Mutations in a minibinder against a Coprobacter NADP oxidoreductase

The binder covered an exposed strand of the Coprobacter NADP oxidoreductase, the loops around it and one face of an adjoining helix, a surface that mixes hydrophobic and charged side chains. The binding effects described here are plausible, but they and the structures were computed, not measured.

Target sequence: MEKFKVIILLAHPNIQDSQANKALIETIKEYPYVGIINLYDNPYDVEMQINMISDSKAVIFQFPLYWASAPSELKKWIDDVFTPISKTNIVKDKPLQIITTTASEYEAYRSGGRNKFTLDELLRPYEMLANHSGMKWCTPMAVYGINTPSVAINIEKGKKEYRNIIEQLIK

Starting binder, 66 residues: SLRVEILGSSESPSSVVTITFADPRGREGEFSYQRDPSLTDPAARRRAYRRAYERLLEALAEFLAQ

The binder laid its first strand along the target's Val34 to Asn38 and its helix across the target's Phe4, Met48 and Met52. Each mutant was made from the current lead, initially this starting binder, and compared with it.

With R3S/Y53S, predicted affinity fell sharply. Binder Arg3, in the N-terminal loop, had made a backbone hydrogen bond to target Lys29. Tyr53, on the binder helix, had rested against target Phe4, Met48, Asn51 and Met52 and hydrogen-bonded to Asp55. Serine could hardly cover that area, but no reliable complex emerged, and the two mutations could not be judged separately.

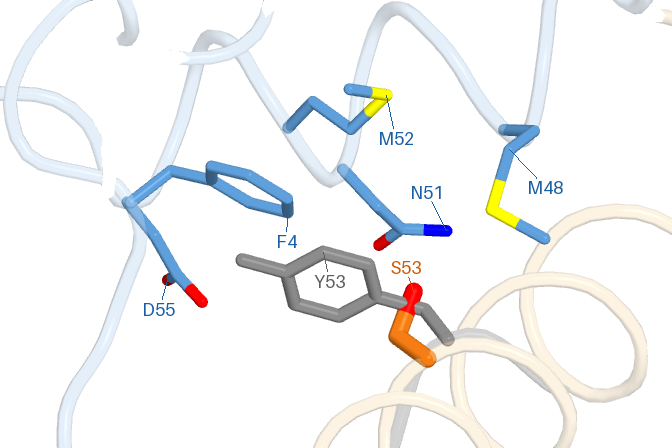
Y53S overlaid on the earlier pose near target Phe4, Met48, Asn51, Met52 and Asp55, with the old side chain gray, the new one orange and target residues blue. Each close-up shows one of several predicted models, with close polar atoms joined by dashes; the description keeps to bonds found in a majority of the models.

When Y33F was introduced, the modelled complex was about as tight as before. On the binder's third strand, Tyr33 had touched target Asp45 and Met48 and hydrogen-bonded to the aspartate. Phenylalanine, lacking the hydroxyl, kept only Met48, suggesting that the bond added little.

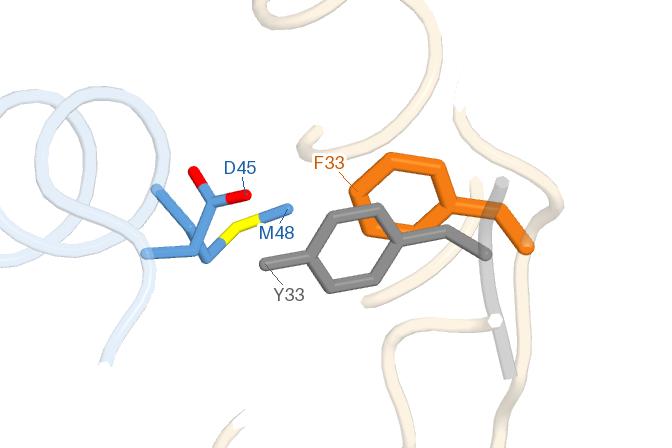
Y33F beside target Asp45 and Met48.

The R35Q mutant was predicted to bind about equally well. Arg35, in a binder loop, had formed a salt bridge with target Asp45, and glutamine substituted a neutral hydrogen bond. A polar partner apparently sufficed there.

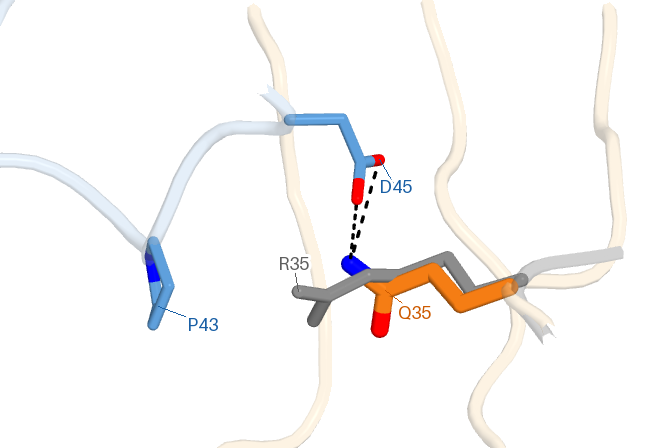
R35Q beside target Pro43 and Asp45.

With Y49S, expected affinity stayed put. Tyr49 of the binder helix had lain against target Asp45, Glu47 and Met48, hydrogen-bonding to Asp45. Serine kept the Glu47 contact and found a hydrogen bond to target Asn51, so the ring seemed dispensable.

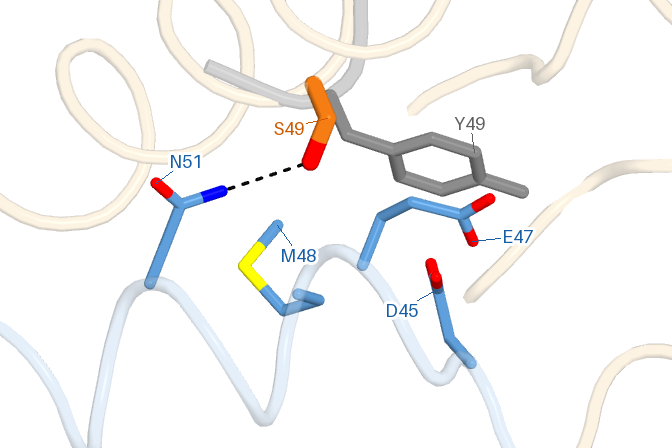
Y49S among target Asp45, Glu47, Met48 and Asn51.

Introducing Y49S/L56F also left the computed strength of the complex little changed. Binder Ser49 again bonded to target Asn51, while Phe56, further along the binder helix, met target Phe4 just as leucine had. The larger hydrophobic side chain was tolerated without evident benefit.

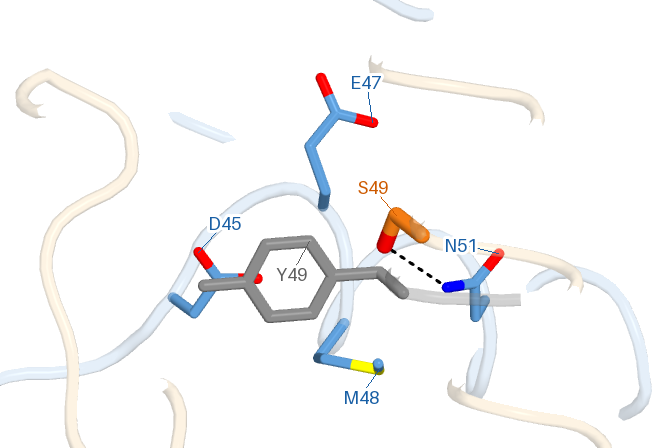
Y49S in the double mutant, with target Asp45, Glu47, Met48 and Asn51.

The G8A/A52G mutant was predicted to bind worse. Gly8, in the binder's first strand, had hydrogen-bonded through its backbone to target Asn42, and binder Ala52 had only grazed target Met48. Alanine might have crowded the strand, or glycine loosened the helix, but no dependable pose was available to decide.

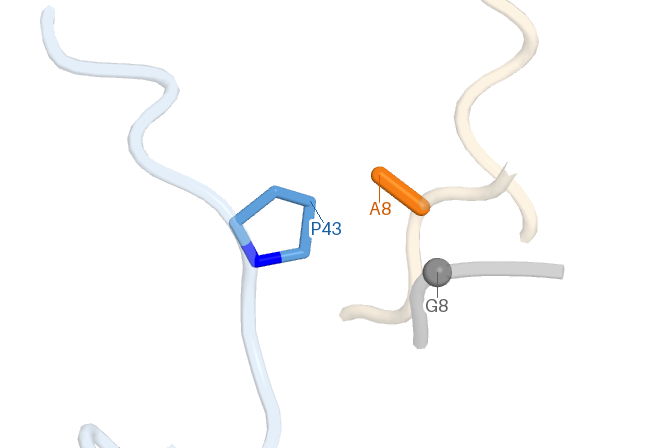
G8A beside target Pro43.

With Y49D, predicted affinity rose, and this mutant became the current lead. Aspartate gave up the tyrosine's contacts with target Asp45 and Met48 and sat against Glu47, a like charge. That would ordinarily repel, so local chemistry did not explain the gain. The cause may have lain at the binder's N-terminus, where Leu2 gained contact and a backbone hydrogen bond with target Glu2, and Ser1 reached target Pro32.

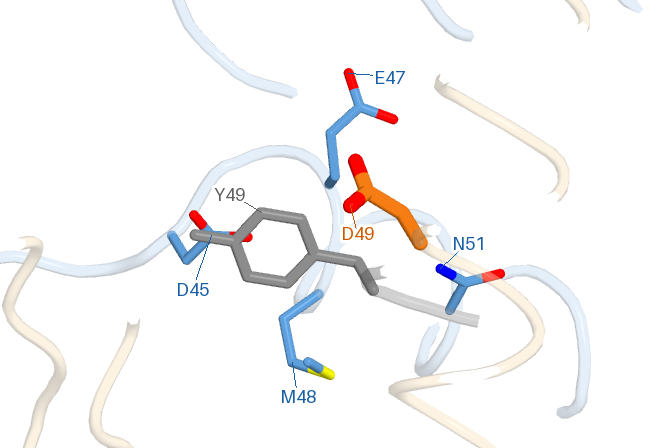
Y49D among target Asp45, Glu47, Met48 and Asn51.

When R3D/D49E was introduced, the modelled complex was much weaker. Binder Arg3 had by now been lying against target Glu30 and Pro32, hydrogen-bonded to the Glu30 backbone; aspartate kept only the Glu30 contact. The longer binder Glu49 still touched target Glu47 and approached Asp45. Either acid could have been unwelcome among the target's own, and binder Leu2 and Val4 each lost a backbone bond.

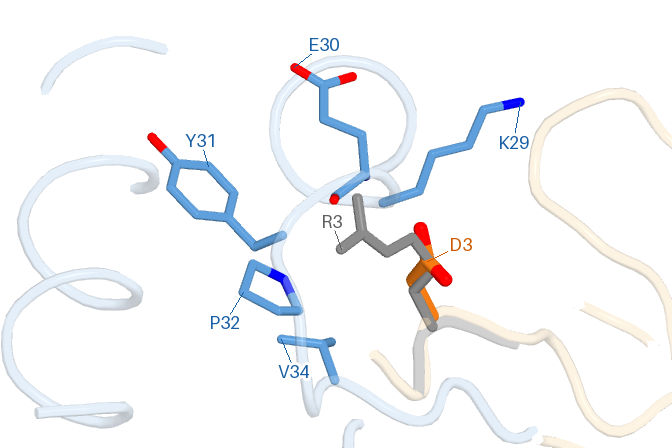
R3D near target Lys29, Glu30, Tyr31, Pro32 and Val34.

The R3H mutant was expected to bind far worse. Histidine left target Glu30 and Pro32 for Lys29 and Ile36, and binder Leu2 lost its hold on target Glu2 and Lys3. New contacts elsewhere did not compensate. Arginine's long, positive side chain probably helped seat the N-terminal loop beside the acidic Glu30.

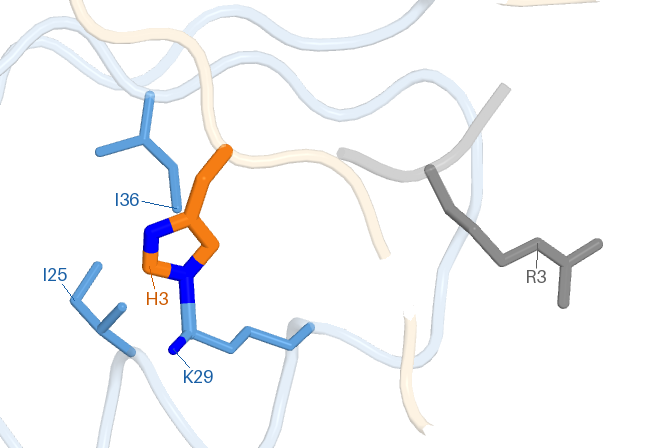
R3H near target Ile25, Lys29 and Ile36, with the old binder overlaid on the new pose.

With S1M, predicted affinity held steady. Serine at the binder's tip had touched target Pro32. Methionine added target Tyr33, but binder Arg3 lost Pro32, perhaps making an even trade.

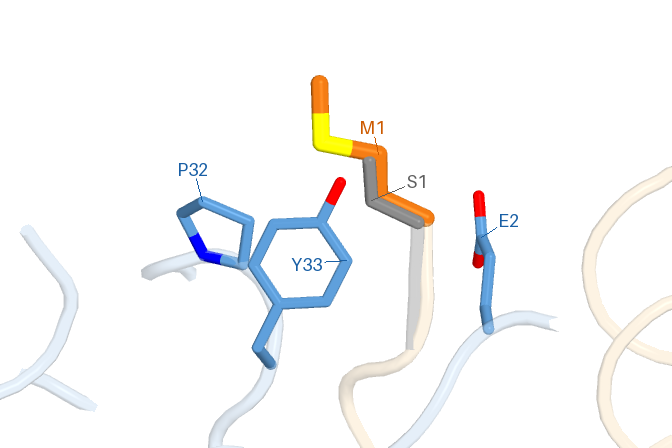
S1M near target Glu2, Pro32 and Tyr33.

Introducing L2V greatly weakened the computed complex. Binder Leu2 had fitted against target Glu2, Lys3 and Phe4, with backbone hydrogen bonds to Glu2, Tyr33 and Val34. Valine retained only Phe4 and the Val34 bond. Shorter and branched close to the backbone, it seemed unable to tie the two N-termini together.

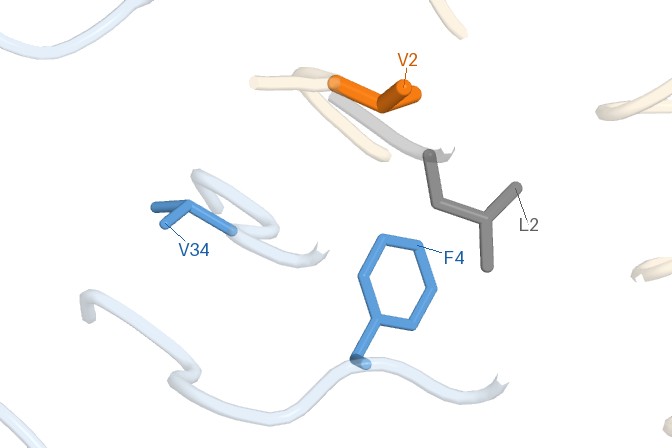
L2V beside target Phe4 and Val34, with the old binder overlaid on the new pose.

The Y53M mutant was predicted to bind much worse. In the current lead, binder Tyr53 had covered target Met48, Asn51 and Met52, and with methionine no convincing placement was found. Together with the earlier serine mutant, this suggested that the patch called for a broad, rigid ring.

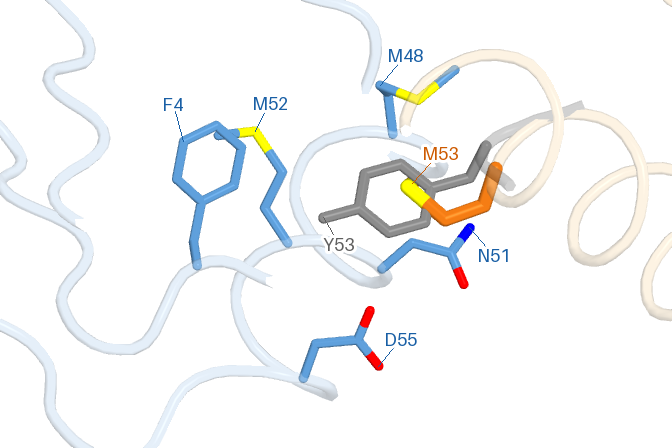
Y53M overlaid on the earlier pose near target Phe4, Met48, Asn51, Met52 and Asp55.

With D49F, expected affinity dropped steeply. Phenylalanine removed the like-charge pairing with target Glu47 and regained Asp45 and Met48, which looked helpful locally. However, binder Ser1 and Leu2 lost the contacts with target Pro32 and Glu2 that had arrived with Y49D. A ring here, like the original tyrosine, may have favored a pose that seated the N-terminus less well.

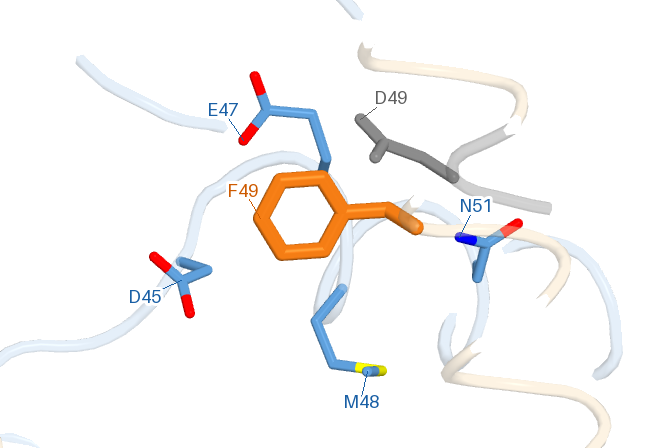
D49F among target Asp45, Glu47, Met48 and Asn51.

When S9A/L56F was introduced, the modelled complex was much tighter, and the pair was carried into the current lead. In the binder's first strand, Ala9 lost serine's hydrogen bond to the target Asp45 backbone, kept its backbone bond to Pro43 and added one to Tyr44. Binder Phe56 lay on target Met48 as leucine had, and binder Ile6 joined it. Better strand pairing and fuller burial of Met48 were both plausible causes, but neither mutation was tested alone.

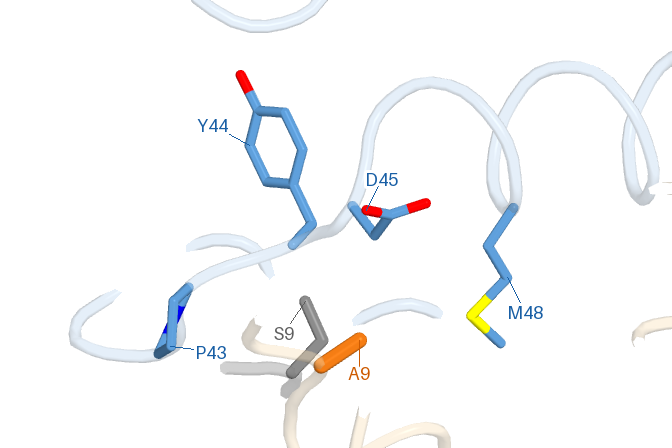
S9A beside target Pro43, Tyr44, Asp45 and Met48.

The S1M mutant of this new lead was predicted to bind about as well. Binder Ser1 already touched target Pro32 and Tyr33, and methionine reached no new partner.

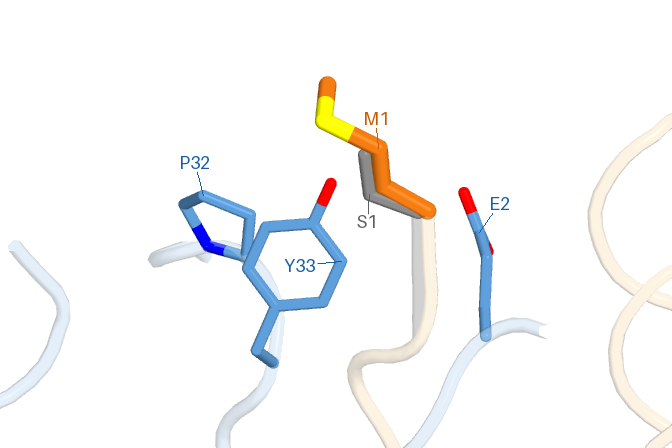
S1M on the updated lead, near target Glu2, Pro32 and Tyr33.

With V4G, predicted affinity increased, making this mutant the current lead. Glycine, in the binder's first strand, gave up valine's contact with target Phe4 but preserved the backbone bonds to Val34 and Ile36. Binder Arg3 gained target Tyr31, while binder Leu2 lost its bond to Val34. The strand may have settled more comfortably, though the contacts offered no clear explanation.

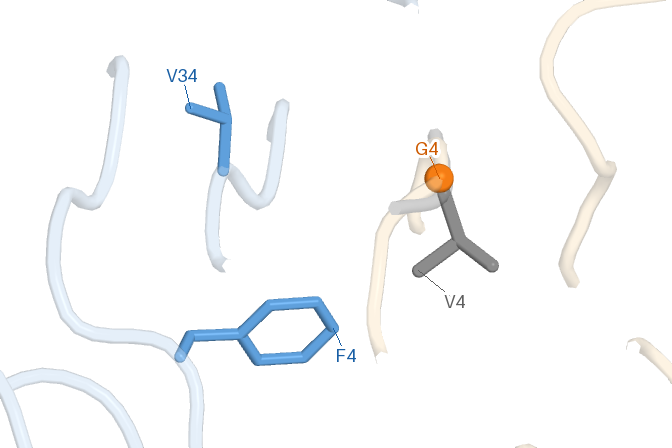
V4G beside target Phe4 and Val34.

Introducing R50N weakened the computed complex. Arg50 on the binder helix had formed a salt bridge with target Asp55, despite the nearby positive charge of target Lys3. Asparagine merely brushed target Asn51, and binder Ile6 and Phe56 lost target Met48. Arginine's reach and charge probably helped hold the helix in place.

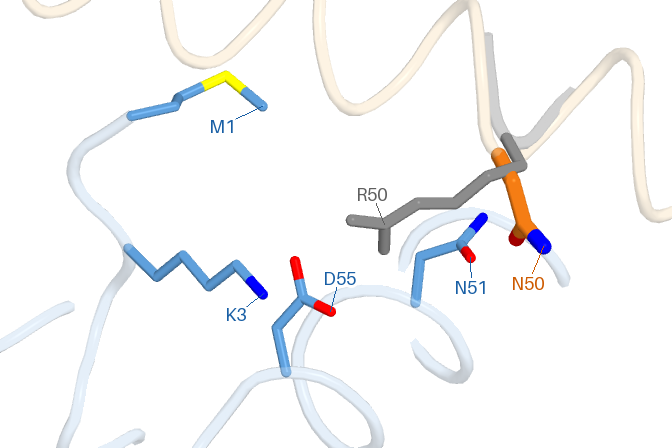
R50N near target Met1, Lys3, Asn51 and Asp55.

The best design overall combined V4G/S9A/Y49D/L56F. It had a confidently modelled interface and was predicted to bind far better than the starting binder.

Final sequence: SLRGEILGASESPSSVVTITFADPRGREGEFSYQRDPSLTDPAARRRADRRAYERFLEALAEFLAQ

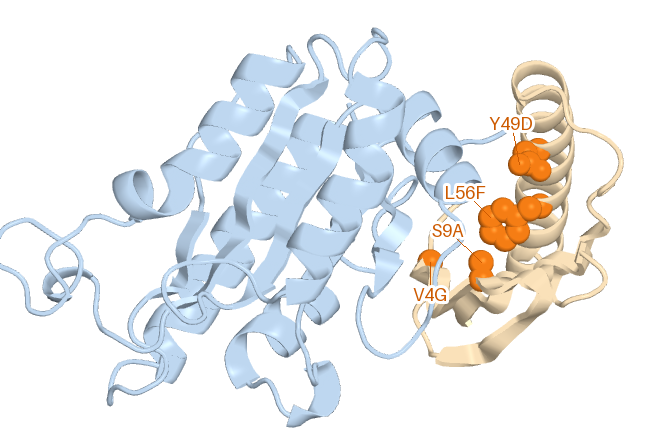
The final complex, with the target pale blue, the binder pale orange and side chains that differ from the start shown as orange spheres.

Against this target, the predictions favored a binder strand paired by its backbone to target Val34, Ile36 and Pro43, with small residues at binder positions 4 and 9. Ahead of it, binder Leu2 needed the reach to span target Glu2 to Phe4, and a long, positive Arg3 suited target Glu30 to Pro32. On the binder helix, they favored aromatic Tyr53 over target Met48 and Met52, hydrophobic Phe56 against Met48, Arg50 opposite target Asp55, and the short Asp49, for uncertain reasons.

Binder positions 1, 33 and 35 tolerated the substitutions tried. The changes to avoid were shortening binder Leu2, Arg3 or Arg50, removing the ring at 53, restoring one at 49, and combining G8A/A52G. Extra local contacts did not improve predicted binding when the binder's N-terminal segment lost its grip.